# Reading a Binder Interface One Replacement at a Time

The target is a DUF4136 domain-containing protein from the Bacteroidota/Chlorobiota group.

Target sequence: MINCAGSRQTDAEFQEVKTEVINNEFNIVFNSTISALREQGFYVNLIDKLQGQISAEYRFTRNSDFNGDFFEGYNPRAATSMRIDASLKELNNNRTFIEITLLESFPPPQTSYNIRIDEGSTRVVRRSHQYDTIFMEIKTRAEQSGADS

Starting minibinder, the first parent: QKPINLLPFLHLRLDLESAEEAFKKDREKYYNLAMILFNQLKEYFEGDSERLKKVKEKEKEFKEAYKKKDYKKLAKIFLQGFNTARRALAQQ

Folding the sequences together gives this model.
Amino acid sequence: MINCAGSRQTDAEFQEVKTEVINNEFNIVFNSTISALREQGFYVNLIDKLQGQISAEYRFTRNSDFNGDFFEGYNPRAATSMRIDASLKELNNNRTFIEITLLESFPPPQTSYNIRIDEGSTRVVRRSHQYDTIFMEIKTRAEQSGADS
Amino acid sequence: QKPINLLPFLHLRLDLESAEEAFKKDREKYYNLAMILFNQLKEYFEGDSERLKKVKEKEKEFKEAYKKKDYKKLAKIFLQGFNTARRALAQQ
């Protein structure tokens, strides 16, 4: 009788997952974000400091498909790329706000020849632990940059 | 259960030769990365006893290869694990 309202992530909860306040000044956080994305293997394809925007992409190579997986069988559709869009805003001289959106892209379904459902699909990642990973890398680099030695 | 997170692995060169060299150069670091990967797979497949059993079997094979310093086998199992996780991500 009772709906399982607590089993689904709310939009407010997702907003908290994809946002952080980092205790450093804007230029350090902005550059630390670029460095974190590059070190994780992403290609940064948009850097706009005036608007506080960074975008990066990772494309999965097909060379790994040659080795198979643990289950060997039908070859299911696998993600073709991941994209990260970061929006940064200065809060004050010591604090920067970041919002990150992580996206996954998949090939179009191939049900018959010449079916064009779209060029594929892209979905927003809502899982918190991936965002936690990204933010930890940014924070670590911001701390290292702030400690000039 | 925690879903699959590939981000820790994306900086790696994911071909057999590069993975073999990585395990040779820093065995302990890449063993720890592999254990993170196996733990994710075990958590993901917790409700699927057949697949979970296979993941545990591959983890055992990996640990035996680690003791024998069989770097080619370490690399192959790791890349198969990565592909398993990548395909699991598509099913989420």

Every contact and every outcome below is a structure prediction model's view of the interface, not a laboratory measurement.

## 1. Q to A at position 80

Q80 sits on the binder's helix 4. Its side chain hydrogen-bonds to the backbone of the target's N67 and packs against G68, D69 and F70. What happens when alanine, small and nonpolar, takes its place?

Prediction: predicted affinity is lower, and the parent stays as it is. A80 still touches D69 and F70, but the hydrogen bond to N67 and the contact with G68 are gone. The likely reason is that alanine is too short and has no polar group to replace what glutamine offered.

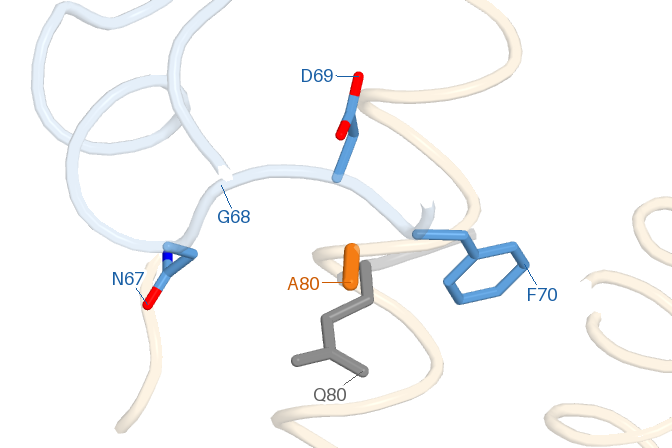
Q to A at position 80, with the old side chain in gray, the new one in orange and target residues N67, G68, D69 and F70 in blue. These views use one predicted model apiece and draw its polar contacts as dashes; a bond that most other predictions lack is treated as absent in the text.

## 2. L to E at position 79

One residue earlier on helix 4, L79 packs against the target's N67. Glutamate brings a negative charge and the ability to hydrogen-bond. Does the asparagine favor that exchange?

Prediction: the variant loses ground, with lower predicted affinity, so the parent is kept. E79 does gain a hydrogen bond to N67 while still packing on it, and the backbone of the binder's L10 picks up one to Y58. Perhaps these gains do not repay the cost of placing a charge where a nonpolar side chain sat.

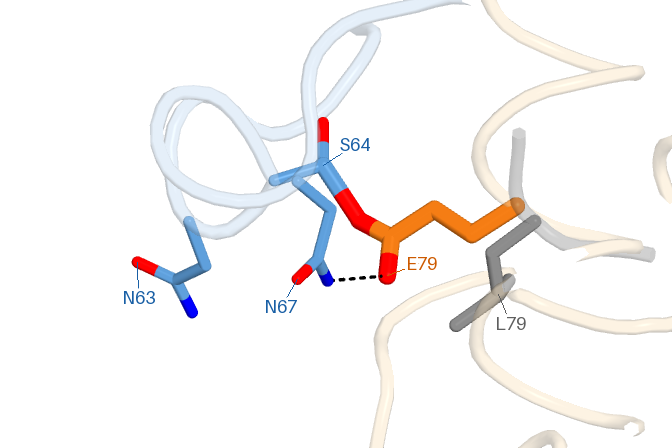
L to E at position 79, shown with target residues N63, S64 and N67.

## 3. L to Y at position 89

Near the end of helix 4, L89 packs on the target's E104, and its backbone hydrogen-bonds to R123. Tyrosine is larger and carries a hydroxyl. How does the interface take the extra size and polarity?

Prediction: predicted affinity is lower, and the parent does not change. Y89 keeps its packing on E104 and adds hydrogen bonds to E104 and R127. The backbone bond to R123 disappears, however, and the binder's P3 no longer touches H129. A plausible reading is that the bulkier side chain disturbs contacts that its new bonds do not make up for.

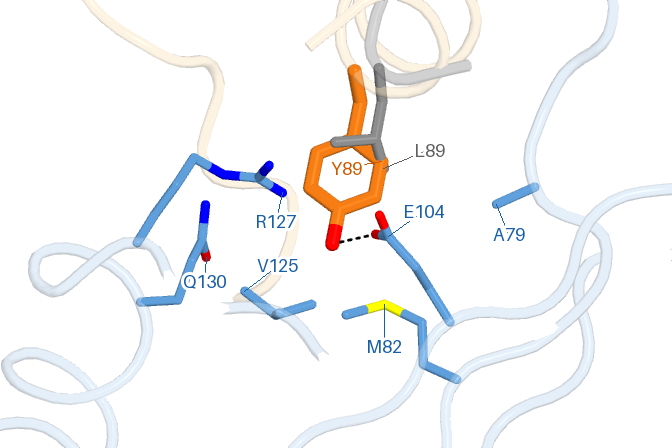
L to Y at position 89, shown with target residues A79, M82, E104, V125, R127 and Q130.

## 4. N to S at position 5

N5 lies in the binder's opening loop, packing on the target's H129 and Q130 and hydrogen-bonding to T133. Serine is also polar, but shorter. Is being polar enough here?

Prediction: this variant falls below the parent in predicted affinity and is set aside. S5 keeps only a faint contact with H129; Q130 and T133 are both out of its contact list. Serine is probably too small to replace asparagine's contacts.

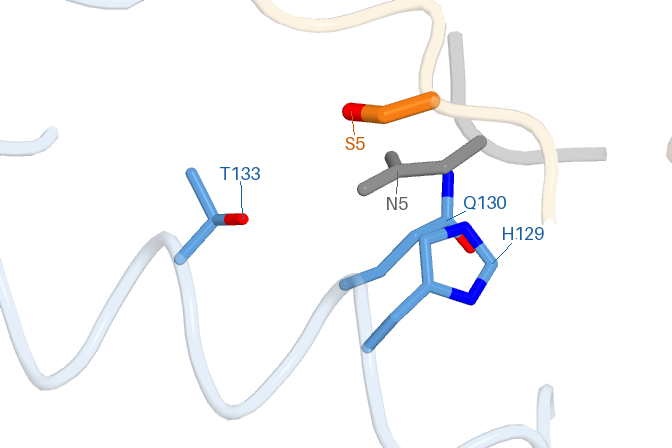
N to S at position 5, shown with target residues H129, Q130 and T133.

## 5. R to K at position 86

On helix 4, R86 packs on the target's F60 and A78, forms a salt bridge with D65, and hydrogen-bonds through its side chain to the backbone of A79. Lysine has the same positive charge. Can it do the same work?

Prediction: predicted affinity is lower, and the parent stands. K86 retains the packing and the salt bridge, but the hydrogen bond to A79 is missing. That suggests charge alone does not account for arginine's value at this position.

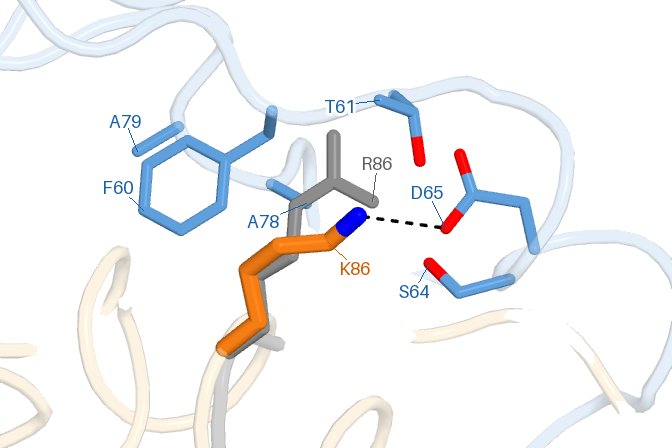
R to K at position 86, shown with target residues F60, T61, S64, D65, A78 and A79.

## 6. P to L at position 3

P3, in the opening loop, packs on the target's R127 and H129. Leucine is nonpolar too, but more flexible. Which does the loop prefer?

Prediction: proline, since the leucine variant has lower predicted affinity and the parent is retained. L3 packs on R127 but not on H129. The lost contact, or the lost rigidity of proline, may contribute, though the contacts give only a thin explanation.

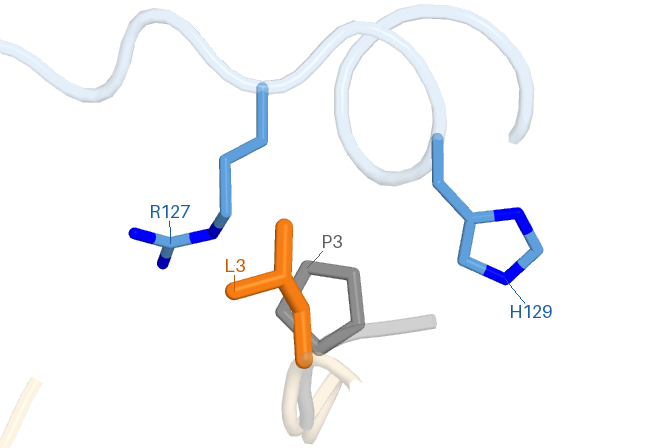
P to L at position 3, shown with target residues R127 and H129.

## 7. N to Q at position 5

Back to N5, with its packing on H129 and Q130 and its hydrogen bond to T133. Glutamine carries the same amide group on a side chain one carbon longer. Does the extra length matter?

Prediction: predicted affinity is far lower, and the parent remains. The model finds no placement it trusts, so there are no new contacts to interpret. Since the chemical group is unchanged, the added length is the likely problem.

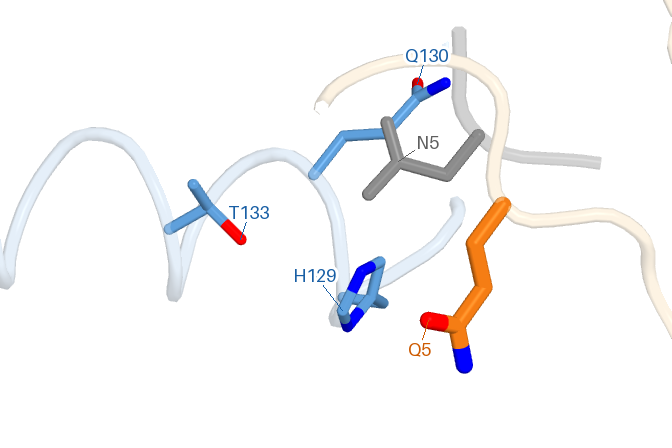
N to Q at position 5, shown with target residues H129, Q130 and T133.

## 8. R to W at position 86, with A to G at position 90

Two replacements on helix 4 arrive together. R86 has the contacts already described: F60, A78, the salt bridge with D65 and the bond to the backbone of A79. A90 packs on the target's F106. What do a large aromatic and a bare glycine do as a pair?

Prediction: predicted affinity is higher, and this variant becomes the parent, carrying W86 and G90 forward. W86 gives up the salt bridge but keeps F60, A78 and the hydrogen bond to the backbone of A79. G90 makes only slight contact with R77 and F106. Tryptophan's broad aromatic surface may suit F60, but the pair is tested as one, so neither replacement can claim the gain here.

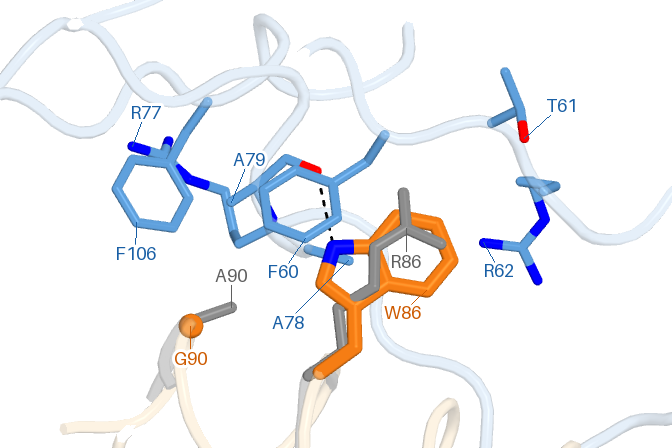
R to W at position 86 and A to G at position 90, shown with target residues F60, T61, R62, R77, A78, A79 and F106.

## 9. R to Y at position 87

Next to W86, R87 packs on the target's D69 and N75 and forms a salt bridge with D69. Tyrosine would surrender the charge for an aromatic ring. Is that a fair trade?

Prediction: it is a favorable one. Predicted affinity is higher, and Y87 joins the parent. The new residue still packs on D69 and N75, reaches A78 as well, and has a backbone hydrogen bond to N75. The wider packing of an aromatic side chain probably outweighs the lost salt bridge.

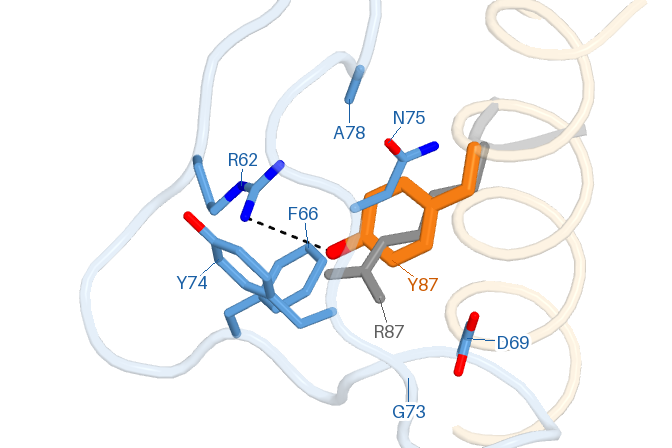
R to Y at position 87, shown with target residues R62, F66, D69, G73, Y74, N75 and A78.

## 10. V to I at position 55

V55, on helix 3, only grazes the target's F70 and F71. Isoleucine is the same kind of side chain with one more carbon. Can so small a change register?

Prediction: yes, with predicted affinity higher again, and I55 is carried forward. I55 now packs firmly on F71. The extra nonpolar bulk likely fills space beside that aromatic ring.

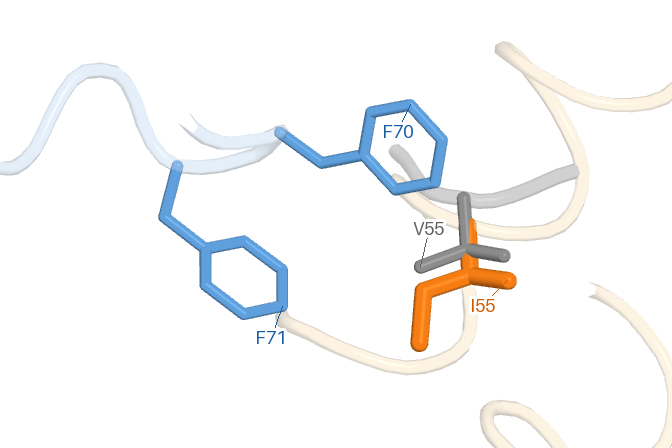
V to I at position 55, shown with target residues F70 and F71.

## 11. L to R at position 10, with L to F at position 79

L10, in the loop before helix 1, packs on the target's F42 and Y58. L79, on helix 4, now packs on F66. One leucine becomes a long charged residue, the other an aromatic one. How does the pair fare?

Prediction: predicted affinity drops far below the parent's, and the parent is unchanged. No reliable pose emerges, so contacts cannot explain the fall. A positive charge set among aromatic residues at position 10 is a reasonable suspect, but the two replacements are not separated.

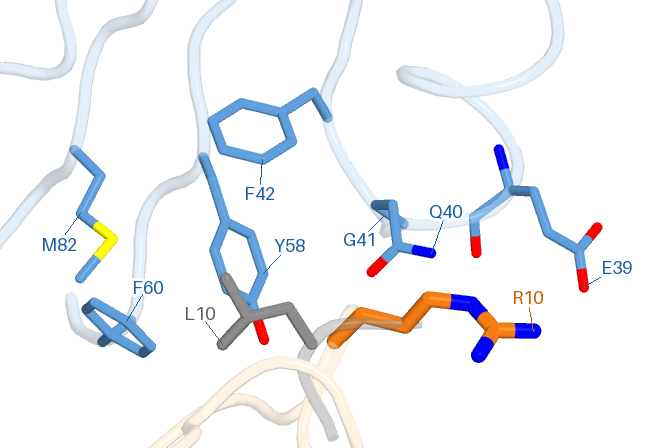
L to R at position 10, shown with target residues E39, Q40, G41, F42, Y58, F60 and M82.

## 12. R to F at position 51, with I to A at position 55

Both residues sit on helix 3 and both pack on the target's F71. Phenylalanine adds an aromatic ring at 51, while alanine trims the side chain at 55. What is the net effect?

Prediction: a large loss, with predicted affinity far lower and the parent kept. Again the model offers no dependable pose. Alanine's smaller nonpolar surface could weaken the hold on F71, but the share owed to each replacement is unknown.

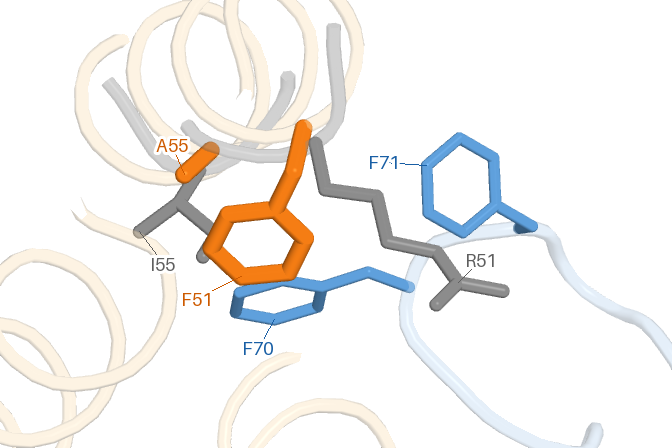
R to F at position 51 and I to A at position 55, shown with target residues F70 and F71.

## 13. G to A at position 90

This variant restores alanine at position 90 while W86 stays. G90 touches the target's F106 and R123 only lightly. Does a methyl group make a difference?

Prediction: predicted affinity is essentially unchanged, and the parent keeps G90. A90 packs on F106, yet that contact brings no visible benefit. By inference, W86 accounts for most of the gain seen when the two replacements came together.

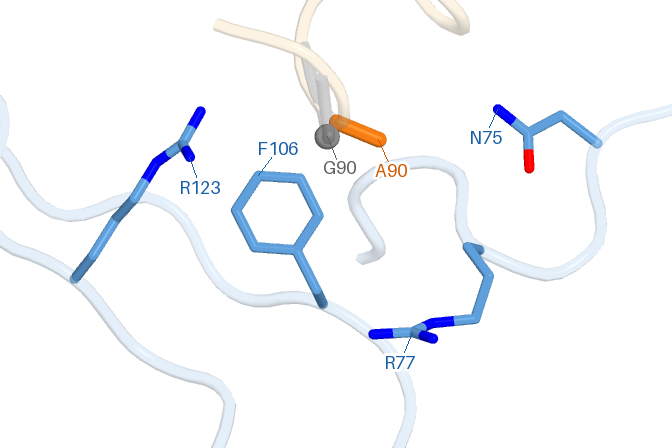
G to A at position 90, shown with target residues N75, R77, F106 and R123.

## 14. N to G at position 5, with I to M at position 55

N5 packs on the target's Q130 and hydrogen-bonds to T133; I55 packs on F71. Glycine removes the first side chain, and methionine makes the second longer and more flexible. Does the interface tolerate both?

Prediction: predicted affinity is far lower, and the parent holds. There is no pose to trust, hence no contacts to compare. Glycine has no side chain with which to bond T133, a likely part of the trouble, though methionine's share is not isolated.

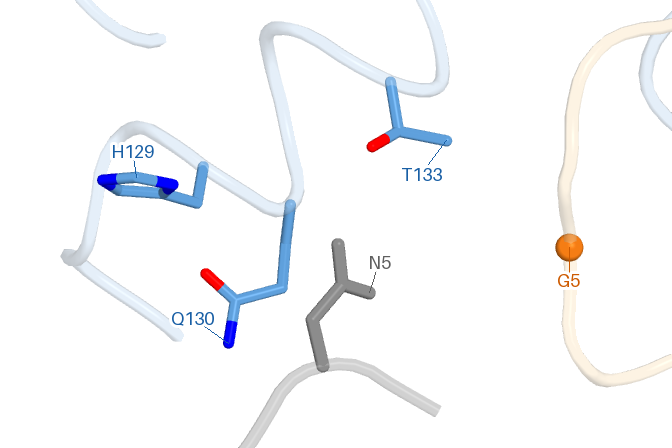
N to G at position 5, laid onto the earlier design's pose, with target residues H129, Q130 and T133.

## 15. R to Y at position 51

R51 on helix 3 packs on the target's F71. Here tyrosine replaces it alone, with I55 in place. Would ring against ring serve better than arginine?

Prediction: predicted affinity is lower, so the parent is not replaced. Y51 packs on F71 just as R51 does, and the listed contacts do not explain the loss. Arginine's positive charge may matter, but that is only a guess.

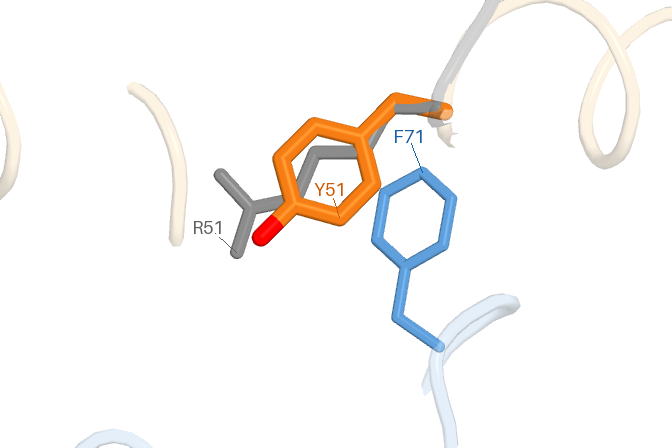
R to Y at position 51, shown with target residue F71.

## The best design and what this target wants

The overall best is the parent left standing, with V to I at 55, R to W at 86, R to Y at 87 and A to G at 90. Its predicted affinity is far higher than the starting design's, and its modelled interface is confident.

Final design: QKPINLLPFLHLRLDLESAEEAFKKDREKYYNLAMILFNQLKEYFEGDSERLKKIKEKEKEFKEAYKKKDYKKLAKIFLQGFNTAWYALGQQ

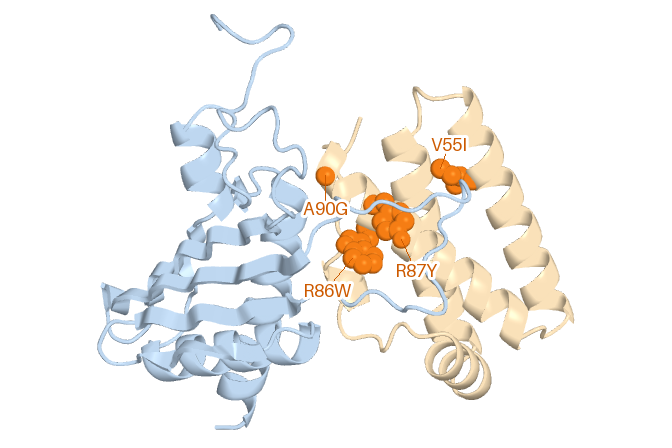
The whole final complex, with the target in pale blue, the binder in pale orange and the side chains that differ from the start as orange spheres.

The predictions favor a binder that meets this target's exposed aromatic residues with well-fitted nonpolar and aromatic side chains. On helix 4, position 86 wants a side chain that packs on F60 and also hydrogen-bonds to the backbone of A79: tryptophan does both, while lysine keeps the salt bridge but loses that bond. Position 87 favors tyrosine over arginine beside D69, N75 and A78. On helix 3, position 55 suits isoleucine against F71; alanine and methionine appear only in failing pairs, so their own effects remain open.

Polar contacts count where they fit. Position 80 wants glutamine's reach rather than alanine. Position 5 wants asparagine near Q130 and T133: serine and glutamine each do worse alone, and glycine fails in a pair.

Some positions are best left alone. Proline at 3, arginine at 51 and leucine at 89 each outdo the single replacements tried. Leucine at 79 is preferred to glutamate, with phenylalanine there unresolved, and arginine at 10 is a risk seen only in a pair. Position 90 accepts glycine or alanine equally.

What to avoid, then, is adding charge or length merely to gain a hydrogen bond. Here, new bonds at positions 79 and 89 come with lower predicted affinity, while better packing at 55 and 87 comes with higher.